# Substitutions in an antibody Fv against a bacterial DUF1801 domain-containing protein

The site on this bacterial DUF1801 domain-containing protein mixes aromatic and aliphatic side chains with lysines and other polar groups. An antibody must cover the nonpolar surface while giving nearby charges and backbone groups a partner or access to water. All structures and binding outcomes here are computed, and none is measured.

Target sequence: MDAFMMGLTEKEEAIISRLANSALDLSRDIREDVKWNALCYFKGDCAFVGIMPYKKYISVIFDRGVELDDTDNVLEGKGHTMRHIKIRCLEDLKEKNIGSYIAQSYELKEID

Starting Fv: VH: QVQLVQSGAEVKKPGSSVKVSCKTSGGSFSSYDTNWVRQAPGQGPEWMGRVLAGMGFTNYAQKFQGRITITADKSTSTAYMELSSLTSEDTAIYYCARGGDGKFVLAFDYWGQGTLVTVSS VL: QSVLTQPPSASGTPGQRVTISCSGSSSNIGDNDVNWYQHLPGTAPKLLMSSDDKRASGVPARFSGSKSGTSASLAISGLRSEDEADYYCASWDSSSDDMVFGGGTKLTVL

In silico complex, binder last:
């Protein structure tokens, strides 16, 4: 049993389940793991998205966020390469076009 | 028991760089973030940034963006913080701290002993 | 200037109750948990309270925390001489994406 999922509120579980499906639907070979209180999805050994809940929002994290095409102007962050998108409700998933960013991040990672 | 052990005190000249190490023992390194916090004399603590060792993700406070580099070496369970272009205003005690267990934990449950960095001409 | 505002000092006599305030904004205390640290001179800071009102392991029940709106408070009942320390509040700030601290409160036990 994933202790991370057991600690979620109903609202958080609904949002994170939709984010998880958006990531897992990209390939049969995607691995899910929990690191640092974040739910992470891996292409091979390379994480392409992390999901970290905060009190009032869920942060969807992209380690190479500066390389993503941000046509919706939703990427935030001041890190060298890392960017994130804040999800506060289910409606944000569609309104911020989160699936596009997750898919772009997946495609950035190389399998050697 | 988790311990964070930092490298020793340093005296630096203005314009130089300092690199402080923080070794985690007695617990997992790669499953937690390592944070860097400094405290100058007579001032409150300042968060400088963090590294998520397992993935190499970093966050830097805007004040230090451009002069700070935080790294992690999983093989030695050691995080590093390098601060460049030092001035006398960078004289402080530098701490590493681990983020705690569980959801929403942005609290720092274990701290290193501190590293005094003195910047003087 | 510290992002979170604390009184610079507080005092009490043994056995009394003392409170230490921490004032912030909607993007930090309003949106995020408040943590409290105890700092004894010559030692590393120690986590005292997390998640607004949860005591860290080994912290006596006479310490309690609370939050209302954009302000938080640490209360110490049954004050003891060993409680003499610096106390800092901290909170994540959602607008700047960093951790922000108070300037600290020096508690003196008279």
């Amino acid at each position: 049993m994933d202790a991370f999922m057991m600690g979620l509120t109903e609202k958080e579980e609904a949002i994170i389940s939709r984010l998880a499906n958006s990531a897992l639907d990209l390939s049969r070979d995607i691995r899910e793991d929990v690191k640092w209180n974040a739910l992470c999805y891996f292409k091979g050994d390379c994480a392409f998205v992390g999901i970290m809940p905060y009190k009032k929002y869920i942060s969807v994290i992209f380690d190479r966020g500066v390389e993503l095409d941000d046509t919706d102007n939703v990427l935030e962050g001041k890190g060298h390469t890392m960017r994130h998108i804040k999800i506060r409700c289910l409606e944000d998933l569609k309104e911020k076009n989160i699936g596009s960013y997750i898919a772009q991040s997946y495609e950035l990672k190389e399998i050697d | 028991q988790v311990q964070l052990v930092q490298s020793g005190a340093e005296v630096k000249k203005p314009g130089s760089s300092v690199k402080v190490s923080c070794k985690t023992s007695g617990g997992s390194f790669s499953s937690y973030d390592t944070n860097w916090v400094r405290q100058a004399p007579g001032q409150g603590p300042e968060w400088m940034g963090r590294v998520l060792a397992g993935m190499g993700f970093t966050n830097y406070a805007q004040k230090f963006q451009g002069r700070i580099t935080i790294t992690a070496d999983k093989s030695t369970s050691t995080a590093y913080m390098e601060l460049s272009s030092l001035t006398s205003e960078d004289t402080a005690i530098y701490y590493c701290a681990r983020g705690g267990d569980g959801k929403f934990v942005l609290a720092f449950d274990y701290w290193g002993q501190g590293t005094l960095v003195t910047v003087s001409s | 200037q510290s992002v979170l505002t604390q009184p610079p000092s507080a005092s009490g006599t043994p056995g009394q109750r003392v409170t230490i305030s921490c004032s912030g904004s909607s993007s930090n205390i309003g949106d995020n948990d408040v943590n409290w640290y105890q700092h004894l001179p010559g030692t590393a800071p120690k986590l005292l309270m997390s998640s607004d009102d949860k005591r860290a392991s080994g912290v006596p029940a006479r310490f309690s925390g609370s939050k209302s709106g954009t302000s938080a408070s640490l209360a110490i009942s049954g004050l003891r001489s060993e409680d003499e320390a610096d106390y800092y509040c901290a909170s994540w700030d959602s607008s700047s994406d960093d951790m922000v601290f108070g300037g600290g409160t020096k508690l003196t036990v008279l």

Numbering is sequential along each chain, and antibody residues are labelled heavy or light. Each mutant is built on and compared with the template, the best design up to that point.

## Heavy K103T with light D31S and D33N

The predicted binding outcome for K to T at heavy position 103, with D to S at light 31 and D to N at light 33, is a large loss. In the template, heavy K103 touches target G7, L8 and P53 and forms a salt bridge with E12. Light D31 rests against target K56, and light D33 pairs with K55. The mutant has no reliable pose. Removing two carboxylates beside lysines is a plausible cause, but no substitution is isolated.

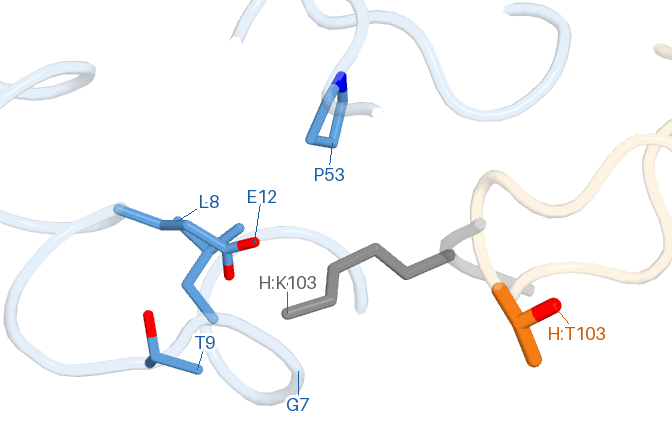
Heavy K103T laid onto the earlier pose near target G7, L8, E12 and P53, with the old side chain gray, the new one orange and target residues blue. Dashes in these pictures mark polar contacts in a single prediction; the text counts only contacts that most of the models share.

## Heavy K103T and F104N

With K to T at heavy position 103 and F to N at heavy 104, predicted binding stays about level, and the template is kept. Neither new residue holds a steady contact, so the salt bridge to target E12 and the ring's packing against P53, Y54 and K55 disappear. New contacts from heavy N59 to target M82 and heavy V105 to target N37 may compensate. This tolerance points to the light-chain substitutions as the likelier cause of the previous loss.

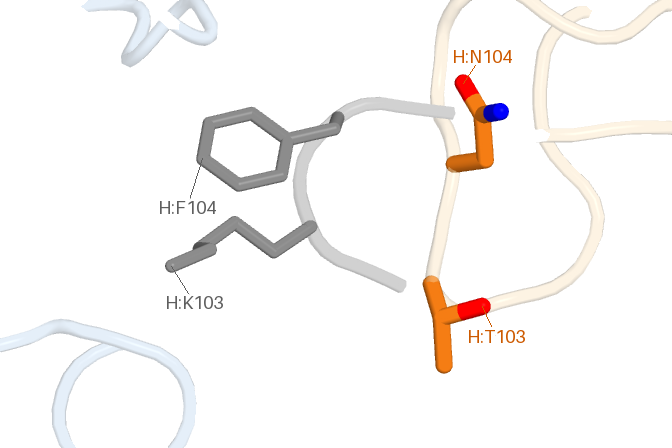
Heavy K103T and F104N, with the old binder laid onto the new pose and no target residue close enough to draw.

## Light D31S and S95D

Following D to S at light position 31 and S to D at light 95, the target is expected to be bound far worse. In the template, light D31 contacts target K56, while light S95 in CDR-L3 only grazes target K86. No dependable pose emerges. Net charge is unchanged, which suggests that the placement of a carboxylate matters, although either substitution could be responsible.

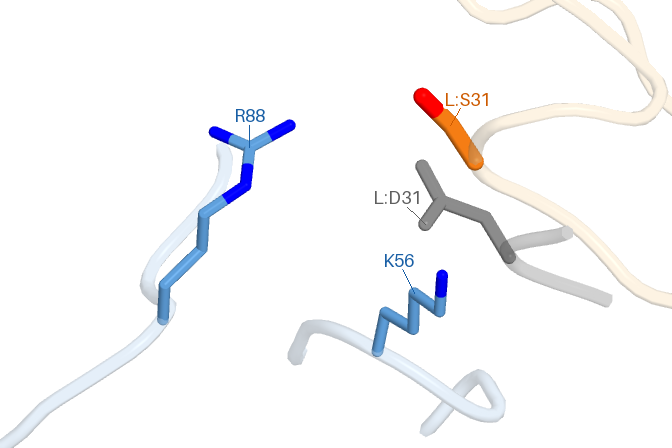
Light D31S with target K56 and R88.

## Heavy D33T

After D to T at heavy position 33, the modelled affinity is much lower. This CDR-H1 aspartate only brushes target W36, yet the threonine mutant cannot be placed with confidence. So slight a contact does not explain the loss.

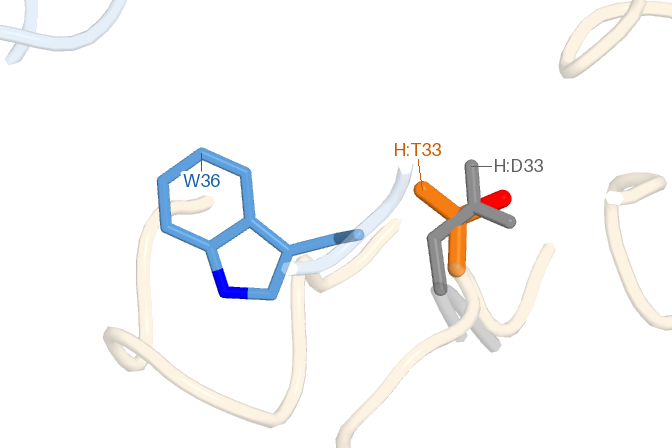
Heavy D33T beside target W36.

## Heavy F57H and light D33E

F to H at heavy position 57, with D to E at light 33, is predicted to be a strongly affinity-reducing change. In the template, heavy F57 covers target I61, D63 and M82, and light D33 forms a salt bridge with target K55. The mutant's pose is unresolved. Histidine may be too polar for that largely nonpolar patch, or the longer glutamate may misplace its charge.

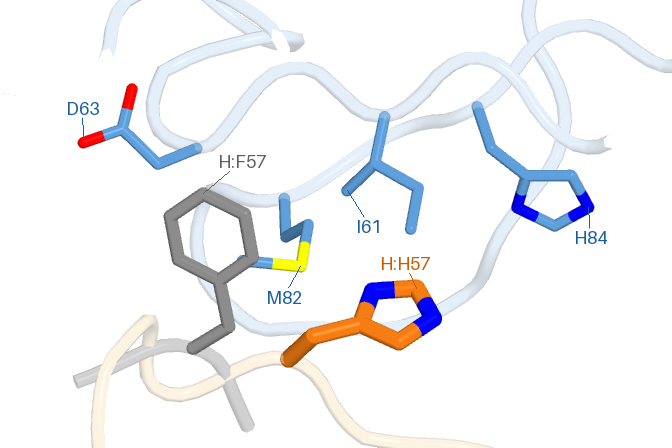
Heavy F57H near target I61, D63, M82 and H84.

## Heavy L52G and V105K

The computed binding outcome for L to G at heavy position 52, with V to K at heavy 105, is a large gain, and this mutant becomes the template. Heavy L52 in CDR-H2 lies against target W36, which glycine scarcely reaches. Heavy V105 in CDR-H3 has no steady contact, whereas lysine extends to target N37. Less crowding at the tryptophan and longer reach from CDR-H3 could both contribute.

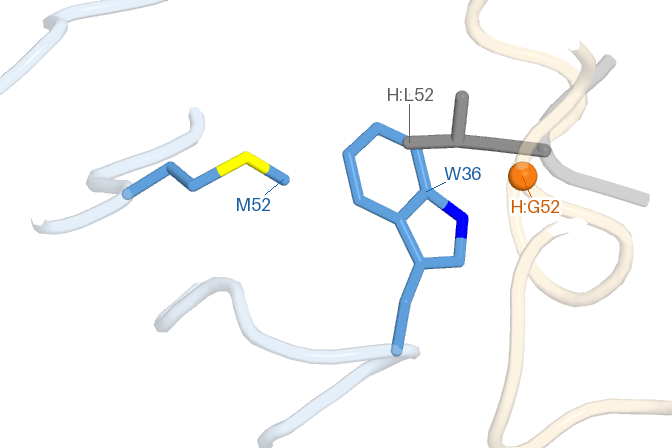
Heavy L52G with target W36 and M52.

## Light D31L

With D to L at light position 31, predicted binding drops sharply. The aspartate contacts target K56, and the leucine mutant has no reliable pose. This substitution isolates the position and suggests that the basic surroundings, which include target R88, favor a carboxylate over a hydrocarbon of similar size.

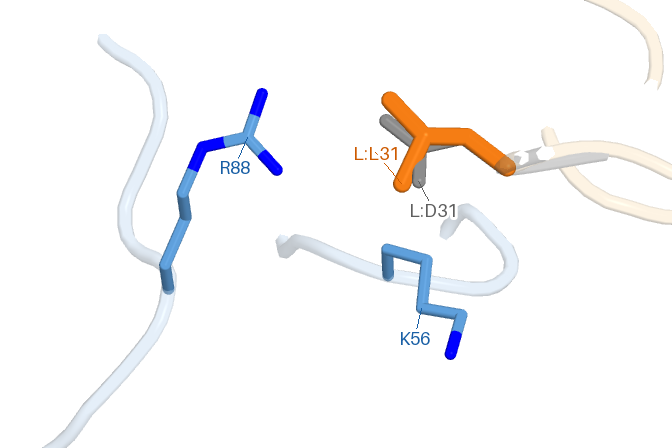
Light D31L laid onto the earlier pose near target K56 and R88.

## Light D98W

Following D to W at light position 98, the target is expected to be bound far more weakly. This CDR-L3 aspartate lies at the edge of contact with target K78, and the mutant's placement is uncertain. The loss may reflect the bulk of the indole or the removal of a negative charge near that lysine.

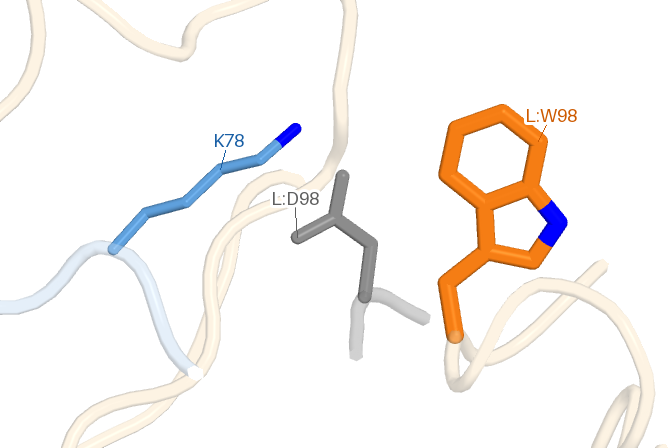
Light D98W beside target K78.

## Light N32Q

After N to Q at light position 32, the modelled affinity is higher, and the substitution is carried forward. Asparagine only skims target K55, whereas glutamine hydrogen-bonds to its backbone. The extra methylene probably brings the amide within reach. Elsewhere, heavy Q65 gains packing against target K78, and light D97 loses packing against target H84.

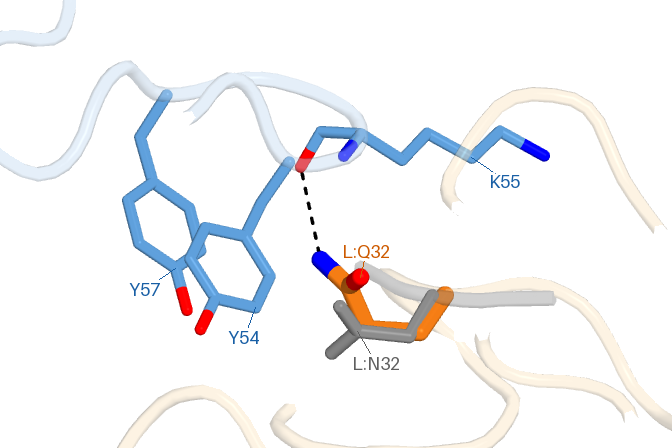
Light N32Q with target Y54, K55 and Y57.

## Light M99L

M to L at light position 99 is predicted to be an affinity-reducing change. Neither side chain steadily touches the target, so the effect is presumably indirect. Heavy Q65 loses target K78 and heavy F104 loses target P53, while heavy S31, D33 and M55 gain contacts at target W36 and N37. The exchange alone does not explain the decline.

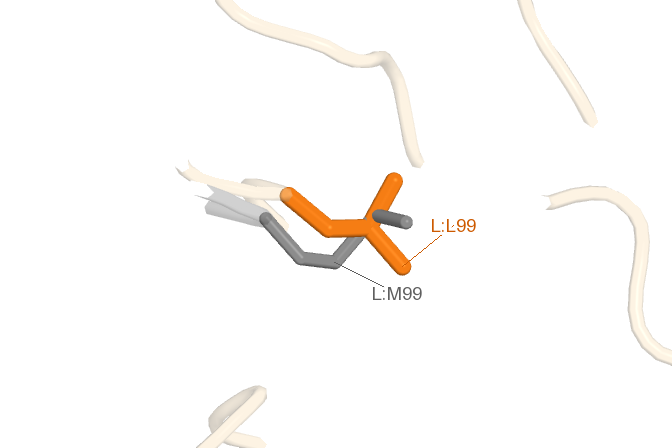
Light M99L, with no target residue close enough to draw.

## Heavy G99L

The predicted binding outcome for G to L at heavy position 99 is a loss. Glycine makes only glancing contact with target W36, while leucine presses against target N37 and bonds to it through the backbone. Further backbone bonds form nearby, but heavy K103 loses its bonds to target G7 and E12, and heavy Q65 loses packing against target K78. The added bulk may shift CDR-H3 at a cost that outweighs the local contacts.

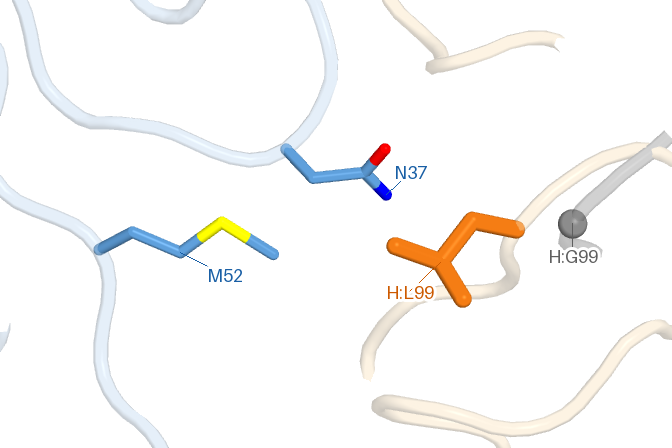
Heavy G99L near target N37 and M52.

## Heavy S31K and D33L with light M99L

With S to K at heavy position 31, D to L at heavy 33 and M to L at light 99, computed binding goes up, and all three enter the template. Both original heavy residues only brush target W36. Heavy K31 now lies against target V34 and makes backbone-to-backbone hydrogen bonds with W36 and N37. Heavy L33 covers target W36 and N37, bonding to N37 through its backbone. Heavy S30 and A53 add bonds at target K35 and W36, while some contacts to target G7, P53 and K78 lapse.

Light L99 still makes no steady contact and is unfavorable alone, so the gain probably comes from the heavy pair. Leucine at heavy 33 may supply nonpolar reach that the shorter, β-branched threonine lacks, although the two are tested in different backgrounds.

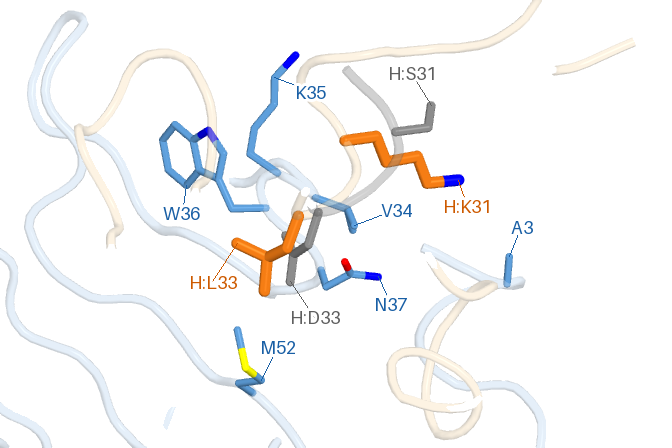
Heavy S31K and D33L with target V34, K35, W36 and N37.

## Heavy D101E

Following D to E at heavy position 101, the target is expected to be bound about as well as by the template, which is retained. Both side chains rest against target A3, and heavy F104 adds a contact with target M6. Neither acid forms a salt bridge, which may explain why length matters little.

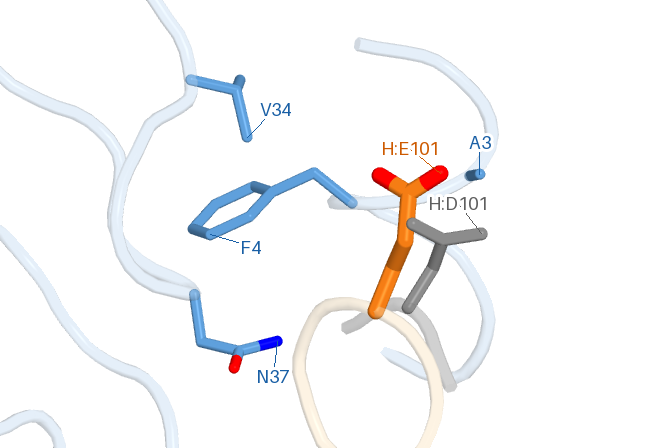
Heavy D101E near target A3, F4, V34 and N37.

## Heavy M55K

After M to K at heavy position 55, the predicted affinity is much lower. This CDR-H2 methionine nestles against target W36, A47 and D63, and the mutant yields no trustworthy pose. Burying an ammonium group probably costs more than the nearby target D63 can repay.

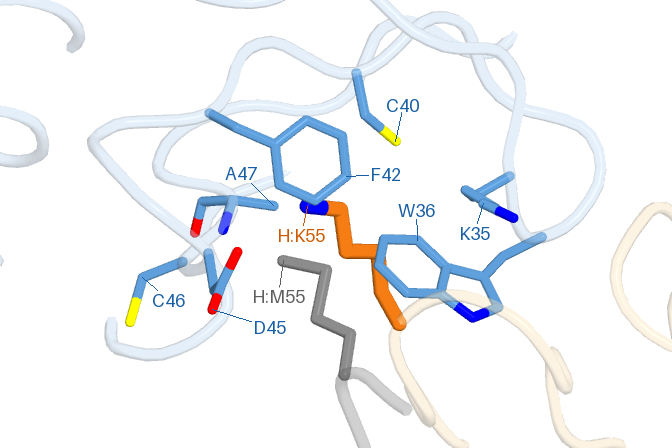
Heavy M55K laid onto the earlier pose near target W36, C40, F42 and A47.

## Heavy R50T and light D31R

R to T at heavy position 50, with D to R at light 31, is modelled as a strongly affinity-reducing change. In the template, heavy R50 hydrogen-bonds to target Y54, and light D31 now forms a salt bridge with target R88. The mutant has no settled pose. Charge reversal beside R88 fits the other results at light 31, but the shorter threonine may also contribute.

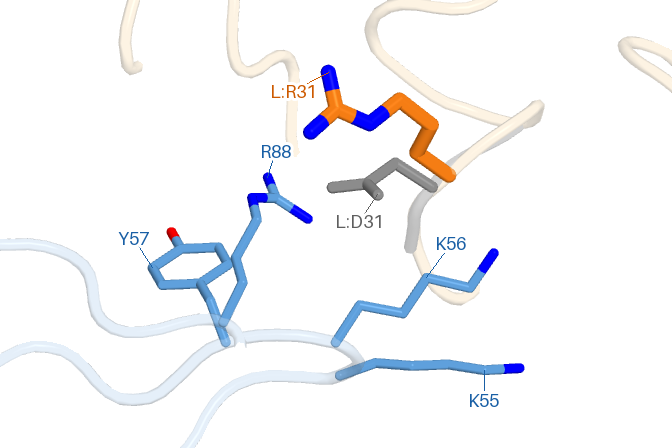
Light D31R laid onto the earlier pose near target K55, K56 and R88.

## The final design

The best design carries heavy S31K, D33L, L52G and V105K with light N32Q and M99L. It is predicted to bind far better than the starting Fv, with a confidently modelled interface.

Final Fv: VH: QVQLVQSGAEVKKPGSSVKVSCKTSGGSFSKYLTNWVRQAPGQGPEWMGRVGAGMGFTNYAQKFQGRITITADKSTSTAYMELSSLTSEDTAIYYCARGGDGKFKLAFDYWGQGTLVTVSS VL: QSVLTQPPSASGTPGQRVTISCSGSSSNIGDQDVNWYQHLPGTAPKLLMSSDDKRASGVPARFSGSKSGTSASLAISGLRSEDEADYYCASWDSSSDDLVFGGGTKLTVL

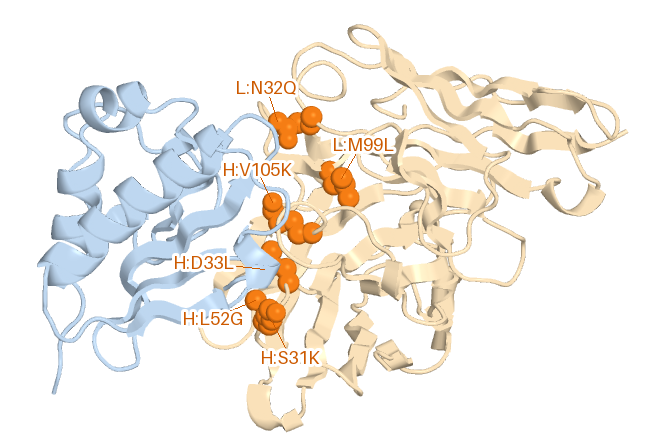
The final complex, with the target pale blue, the binder pale orange and side chains that differ from the start as orange spheres.

## What the predictions favor

Around target V34 to N37, the predictions favor backbone hydrogen bonds from CDR-H1, with lysine at heavy 31 and leucine at heavy 33. Glycine at heavy 52 is favored together with lysine at heavy 105, which in the final model spans target N37, M52 and Y54 and bonds to the P53 backbone. Heavy 55 and 57 suit uncharged, nonpolar side chains against target W36, A47, I61 and M82. Heavy R50 and light W92 engage target Y54, though neither is tested alone.

The target's basic residues favor light-chain aspartates: D31 for R88, D33 and D52 for K55, D97 for K86, and D98 for K78. Of these, only light 31 and 98 are tested singly. Glutamine at light 32 adds a bond to the target K55 backbone.

The models disfavor replacing light D31, tryptophan at light 98, lysine at heavy 55, threonine at heavy 33 and bulk at heavy 99. Heavy 101, 103 and 104 tolerate the substitutions tried and appear to carry less of the interface.